Designing a minibinder against the CapF C-terminal domain

The target is the C-terminal domain of CapF, a bacterial protein involved in making capsular polysaccharide.

Target sequence: MREEKIIIEDLPVTDKFLRQKRLLQPRGELALIEDGENFKHLGYFSLKKGESHYRGGHYHAKKVEHFYIISGKLNVSLVDLDTGKRSELELHEGQRVIIYPRCAHRFKAVEDAQVIEYYDCTYDPDDDIAYRGF

The site is an exposed β-strand running from target K40 to S46, with F39, R55, E117, T122 and Y123 around it. The binder is a 78-residue miniprotein.

Starting design: NENEISYVVETVGKDSQALMATIVAYVVAKYANSPAGLNKIRGDIEDDEIKFDLEFANLTEEYRKEVEELIEKIAESF

Backbone model:
Amino acid sequence: MREEKIIIEDLPVTDKFLRQKRLLQPRGELALIEDGENFKHLGYFSLKKGESHYRGGHYHAKKVEHFYIISGKLNVSLVDLDTGKRSELELHEGQRVIIYPRCAHRFKAVEDAQVIEYYDCTYDPDDDIAYRGF
Amino acid sequence: NENEISYVVETVGKDSQALMATIVAYVVAKYANSPAGLNKIRGDIEDDEIKFDLEFANLTEEYRKEVEELIEKIAESF
Repeated sequence: MREEKIIIEDLPVTDKFLRQKRLLQPRGELALIEDGENFKHLGYFSLKKGESHYRGGHYHAKKVEHFYIISGKLNVSLVDLDTGKRSELELHEGQRVIIYPRCAHRFKAVEDAQVIEYYDCTYDPDDDIAYRGF
Repeated sequence: NENEISYVVETVGKDSQALMATIVAYVVAKYANSPAGLNKIRGDIEDDEIKFDLEFANLTEEYRKEVEELIEKIAESF
């Protein structure tokens, strides 16, 4: 079983040529998020602040989910279903996130957020397993 | 649901991944800050199709037609 069920990486902010980076300039931003990976699922969602507003609230048996935080800030509540370890982490714009199987996760917005999600298999509703124990 | 769109695009003879990414990018660019209020779009490649599911805050029939026409026009250009 995987020891760590979430990986969070800040994309380097640089004008150097890199295949994955953020370039921040007065005219705007370019984000090169993921290079060389195939994917069968690509999604976008927004999440507004609000007591009842969340995304997720589930875990997966099979899929490895990838996220990129376009803007805003999120709190992610996590439960590692193999160890019982609980955590809460803050996510912010410019981060890539990988969540592995058997890690329950629920996102809430600390600041209104926009997120890209992607993974290498077709959506399977049977692999979205509801979890309410946060 | 009156605020949701499900739409299927045929992909025979097309670069499915590029088409999916293009449609998602254009829809997000046009509707994320529009009055319709795009909350979610996802695309899933399956066989010779891409299945899109969209969720809006305030989807009108006019916006529904506009979104579906945009998706189809992009698909035709590929």

The binder lays its second strand, N39 to I45, antiparallel to the target strand and joins it through backbone hydrogen bonds. On one face of this shared sheet, M20, V24 and V28 of the binder's first helix cover target L42 and Y44. On the other, binder K40, R42 and D44 meet target F45, H41 and Y123. All structures and binding effects here come from computation, and none has been measured. Each design is compared with the parent, meaning the best design so far.

1. Q17E, A21L, V24A and A32Q together are predicted to impair binding severely. In the parent, binder Q17 hydrogen-bonds to the backbone of target F39, V24 rests on target L42, and A21 and A32 only graze the target. The new design has no reliable bound model. Enlarging one helix residue while shrinking another could upset how the helix sits, but no single substitution can be blamed.

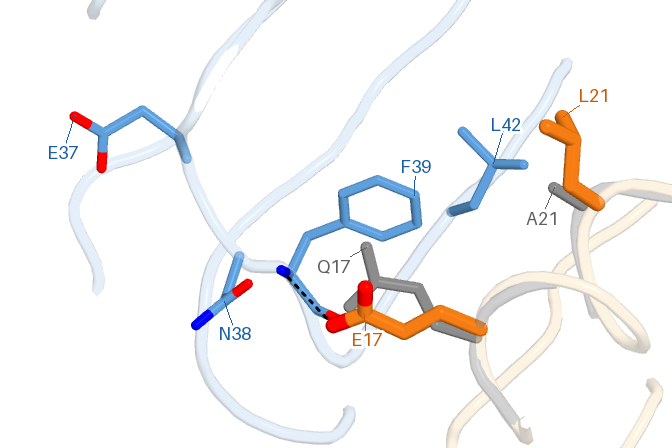
Q17E and A21L near target E37, N38, F39 and L42, with old side chains in gray, new ones in orange and target residues in blue. Here and below, any dashes link polar atoms that lie close in one sampled model; some don't hold up in repeat predictions, and the text doesn't count them.

2. With V24L, K40S, E49S and K73S, predicted affinity rises. The longer leucine keeps the contact with target L42 and also reaches target G43. Serine at binder position 40 still touches target F45, but no longer holds a positive charge beside target R55. Positions 49 and 73 stay clear of the target, and some peripheral contacts with target N38 and T122 are lost. Fuller packing and relief of repulsion are both plausible causes, though they are not separated here. This design becomes the parent, with all four substitutions.

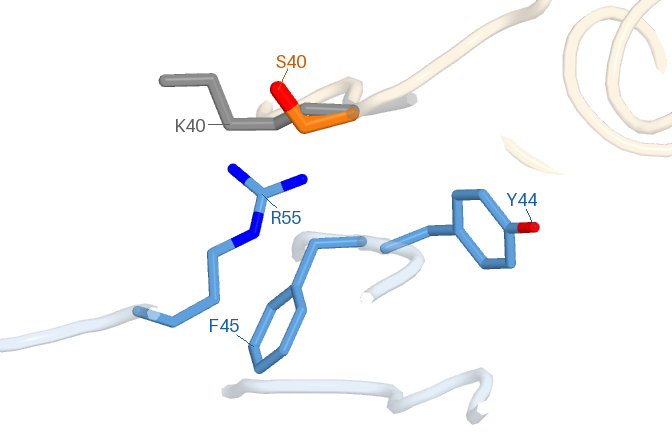
K40S beside target Y44, F45 and R55.

3. Combining Q17W, A21Y, L38T and I45L is expected to hurt binding badly. No convincing complex emerges. The parent uses Q17 against target F39, L38 against target Y44 and I45 against target K40, so this design disturbs both ends of the interface. The new aromatic rings may crowd the helix, or threonine may cover Y44 poorly, but the effects cannot be untangled.

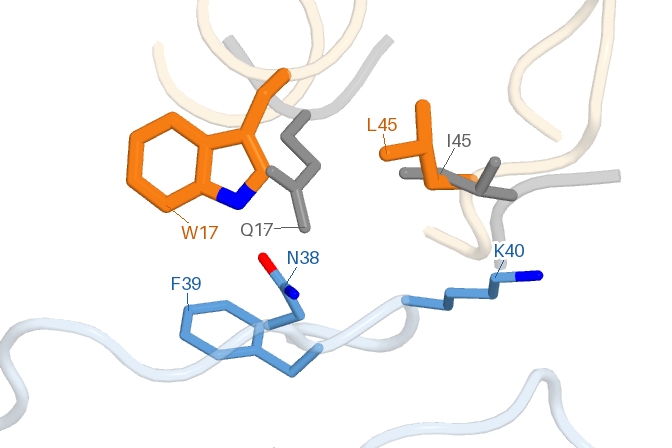
I45L and Q17W with target N38, F39 and K40.

4. L24Y is predicted to weaken binding sharply. Tyrosine keeps leucine's contacts with target L42 and G43, reaches target Y44 and adds a hydrogen bond to the backbone of target G43, while binder D44 slips away from target T122. The contacts alone do not explain so large a loss. Perhaps a space that accepts valine and leucine takes a large ring with a polar tip only under strain.

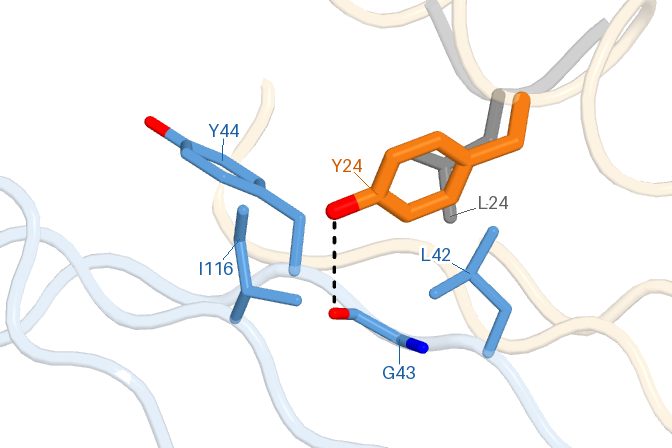
L24Y with target L42, G43, Y44 and I116.

5. D47G leaves predicted affinity about where it was. Neither residue in this binder loop engages the target consistently. Nearby, binder I45 and E46 regain contact with target T122, while binder Q17 loses its hydrogen bond to target F39. These shifts at the margins bring no net benefit, and D47 stays.

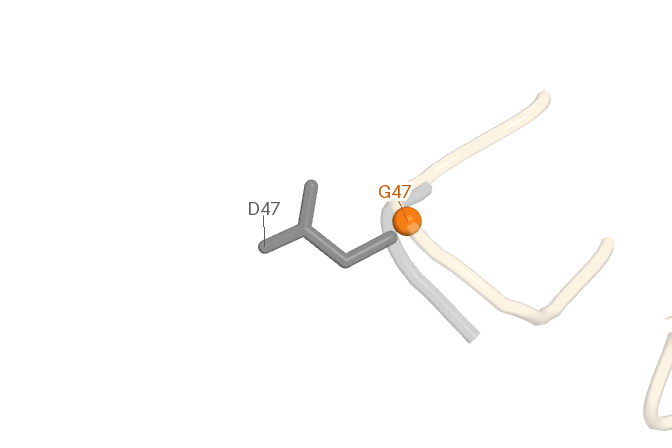
D47G, with no target residue near enough to draw.

6. S16A is expected neither to help nor to hurt. The position lies in the binder's first helix and has no lasting contact with the target as serine or alanine. Alanine generally favors a helix, but any such benefit does not show here, and the parent is kept.

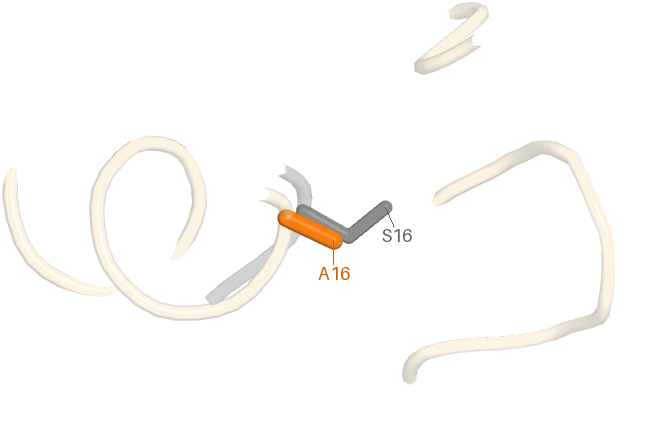
S16A, with no target residue in range.

7. For S40E, predicted binding is essentially unchanged. Glutamate keeps the contact with target F45 and forms a salt bridge with target R55, while binder R42 loses touch with target Y123. An exposed salt bridge often barely repays the cost of taking its charges out of water. If removing lysine helped in design 2, reversing the charge seems to add nothing further, and serine is retained.

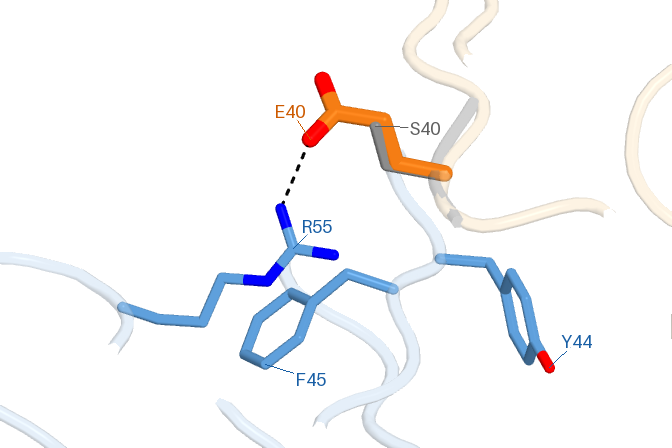
S40E beside target Y44, F45 and R55.

8. E10S, S16A, A29G and D47G together make no appreciable difference to predicted affinity. These positions are spread over the binder's first strand, first helix and a loop, and none holds a contact with the target before or after. The interface is unaltered, and none of the substitutions is carried forward.

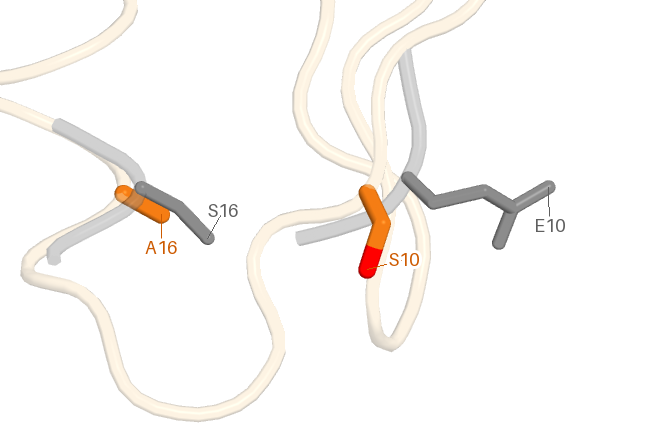
E10S and S16A, with no target residue close by.

9. N39T is predicted to be neutral for binding. Binder residue 39 hydrogen-bonds to target S46 and R55 through its backbone, and threonine does this just as asparagine does. Threonine suits a β-strand, but its side chain finds no new partner, so the parent stands.

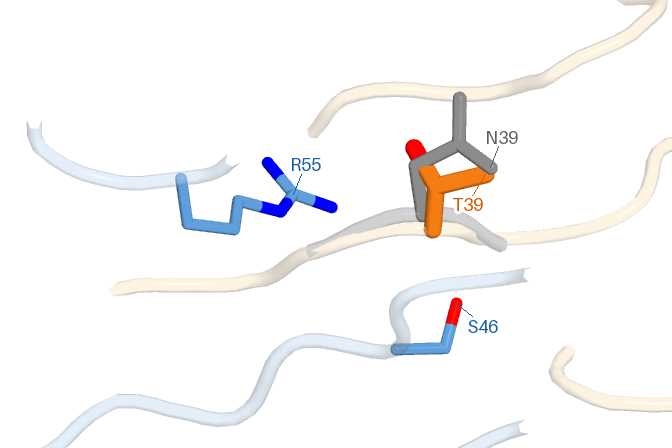
N39T with target S46 and R55.

10. With I41Y, predicted affinity falls. The backbone pairing with target Y44 survives, but where isoleucine lies against that residue, the new ring lies against target L42 and G43. Binder L24 also loses its contact with target G43. The tyrosine appears to compete for space that leucine already fills, while giving up a useful hydrophobic contact of its own.

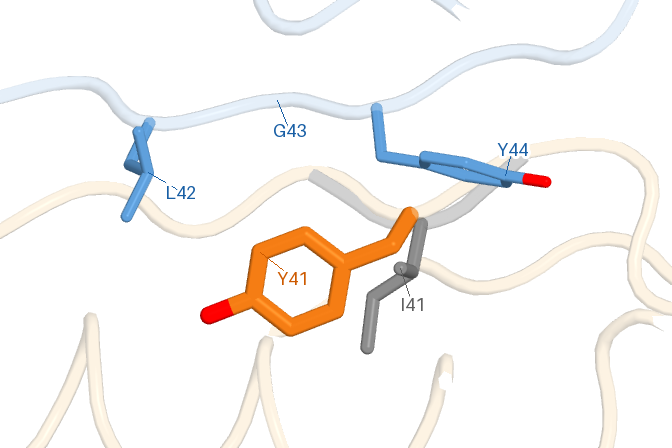
I41Y with target L42, G43 and Y44.

11. Q17E on its own has little effect on predicted binding. Glutamate keeps the contact with target F39 and the hydrogen bond to its backbone, and also touches target N38. A side-chain oxygen that accepts a hydrogen bond may be all this position needs. The parent keeps glutamine, but the result suggests that Q17E alone does not account for design 1, although the background there differs.

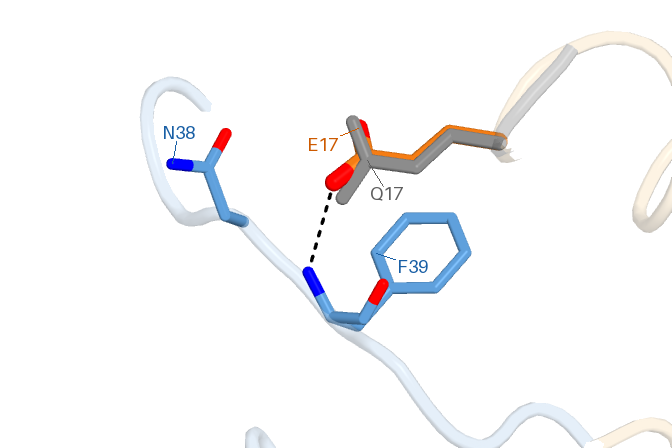
Q17E beside target N38 and F39.

12. I41K is predicted to impair binding greatly. The parent's isoleucine both pairs with target Y44 and lies against its side chain, and with lysine the binder cannot be placed reliably. A flexible, charged residue is probably a poor fit in this hydrophobic part of the interface. Together with I41Y, this points to a preference for a compact, nonpolar side chain.

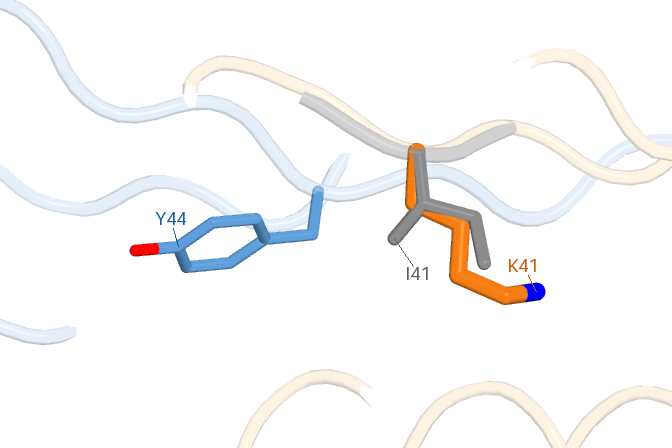
I41K beside target Y44.

13. R42F is predicted to strengthen binding. Arginine lies against target H41 and Y123. Phenylalanine keeps H41, gives up Y123 and settles against target G43, F45 and E117. Because glycine has no side chain, target G43 leaves a hollow between H41 and F45 that a flat ring plausibly fills. Binder N39 and I45 also gain backbone hydrogen bonds to target S46 and T122, respectively, suggesting a better-seated strand. This design becomes the parent.

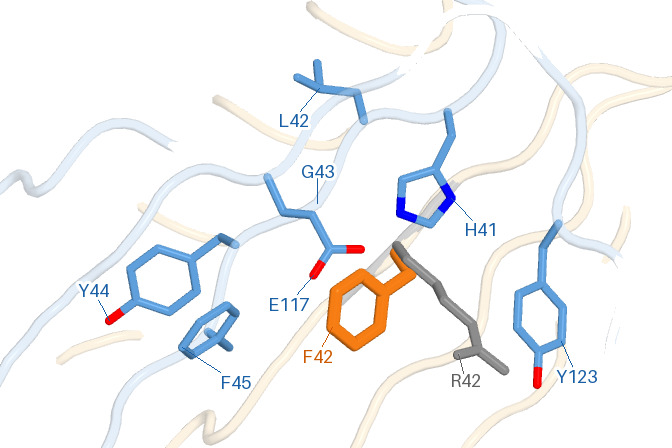
R42F with target H41, L42, G43, Y44, F45, E117 and Y123.

14. Q17K, L24I, S40E and I41L in combination lower predicted affinity steeply. There is no trustworthy complex to inspect. S40E alone is tolerated in design 7, so suspicion falls on the others. Lysine cannot accept a hydrogen bond as glutamine can, and the leucine and isoleucine swaps move the branch points of the side chains covering target L42 and Y44. Which of these matters is unresolved.

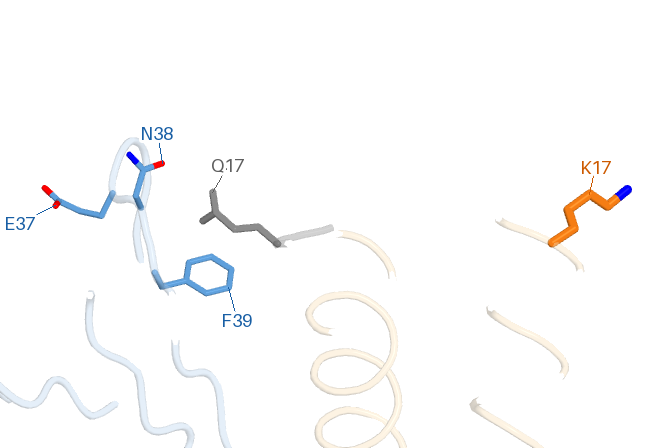
Q17K laid onto the parent's pose, near target E37, N38 and F39.

15. E68I is expected to hurt binding substantially. Binder E68 sits in the second helix with no regular target contact, yet the substituted design has no dependable bound model. The interface offers no explanation. An effect on the binder's own fold is possible, but that is conjecture.

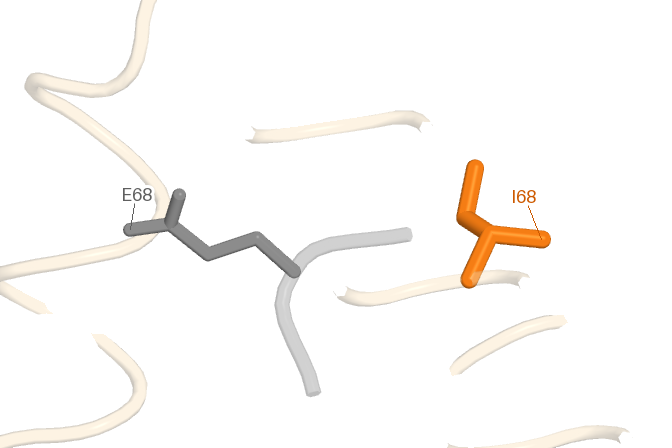
E68I laid onto the parent's pose, with no target residue near enough to draw.

16. With Q17K, V28P, L38A and G43A, predicted affinity drops a long way. Binder K17 loses the hydrogen bond to target F39, and A38 only brushes target Y44. P28 still touches Y44, although proline tends to distort a helix. A43 keeps the backbone pairing with target L42, but binder D44 sits less closely against target H41, and I45 loses its bond to target T122. The interface loosens in several places, and no one substitution is isolated.

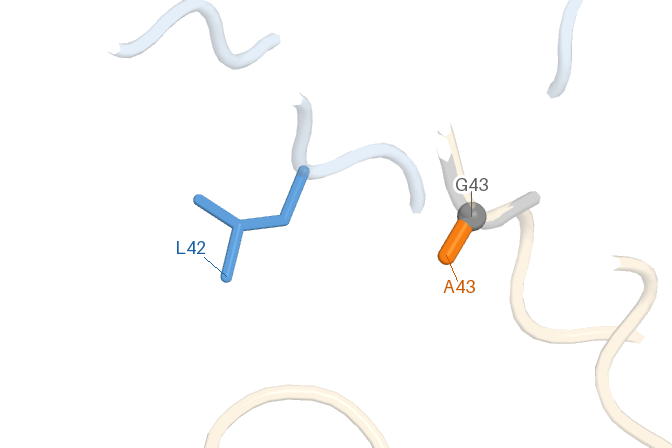
G43A beside target L42.

17. V28A, L38I, S40T and D44N are together predicted to weaken binding considerably. Binder T40 and N44 preserve their predecessors' contacts. However, A28 no longer reaches target Y44, and I38 leaves it too, making a backbone hydrogen bond to target S46 instead. Binder F42 also loses target F45. Uncovering Y44 is a likely cause, though losing the aspartate's charge beside target H41 could contribute.

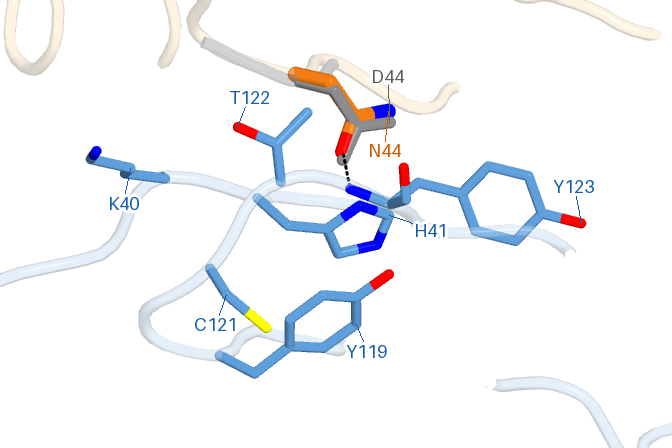
D44N with target K40, H41, Y119, C121, T122 and Y123.

18. F42L brings a large fall in predicted affinity. The parent's ring spans target H41, G43, F45 and E117, whereas leucine yields no credible complex. Since arginine does support a bound model here, hydrophobicity alone is unlikely to be the requirement. Arginine and phenylalanine both offer a longer reach and a flat group, which leucine lacks.

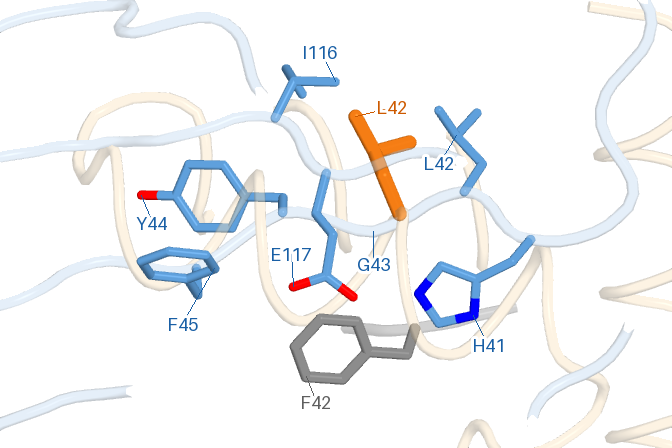
F42L laid onto the parent's pose, with target H41, L42, G43, Y44, F45, I116 and E117.

19. L24K, A32V, N39R and I41N are predicted to impair binding heavily. The binder again finds no well-defined position. Lysine and asparagine replace the nonpolar side chains that cover target L42, G43 and Y44, which probably removes much of the hydrophobic center of the interface. This agrees with I41K, but A32V and N39R may also play a part.

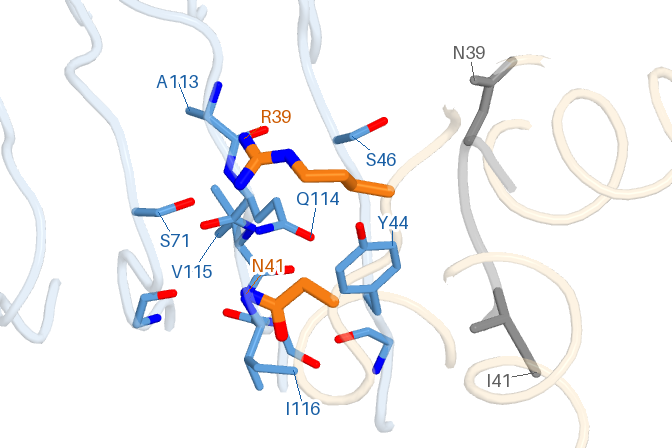
N39R and I41N laid onto the parent's pose, with nearby target residues including G43, Y44, S46 and Q114.

The best overall is design 13, which carries V24L, K40S, R42F, E49S and K73S. It is predicted to bind better than the starting design, and its interface is modelled with confidence.

Final design: NENEISYVVETVGKDSQALMATILAYVVAKYANSPAGLNSIFGDIEDDSIKFDLEFANLTEEYRKEVEELIESIAESF

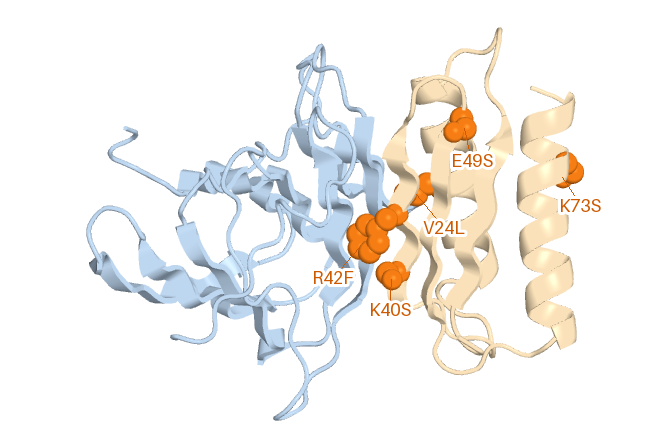
The final complex, with the target in pale blue, the binder in pale orange and side chains that differ from the start as orange spheres.

The predictions favor a binder that pairs with the target strand through the backbones of residues 39, 41, 43 and 45, and covers both faces of the shared sheet. On the helix face, they favor aliphatic side chains over target L42 and Y44: isoleucine at binder position 41 and leucine at 24, supported by M20, V28 and L38. Tyrosine is disfavored at both 24 and 41, as is lysine at 41, and designs that pull away from target Y44 fare poorly.

On the other face, the predictions favor phenylalanine at binder position 42, between target H41 and F45, where leucine is no substitute. Binder D44 holds target H41 and Y123 in the best design. Position 40 accepts serine or glutamate and probably does better without a positive charge beside target R55. Position 17 accepts glutamine or glutamate against target F39. Most substitutions tried away from the interface gain nothing, and E68I shows that even a position with no target contact can carry a large predicted cost.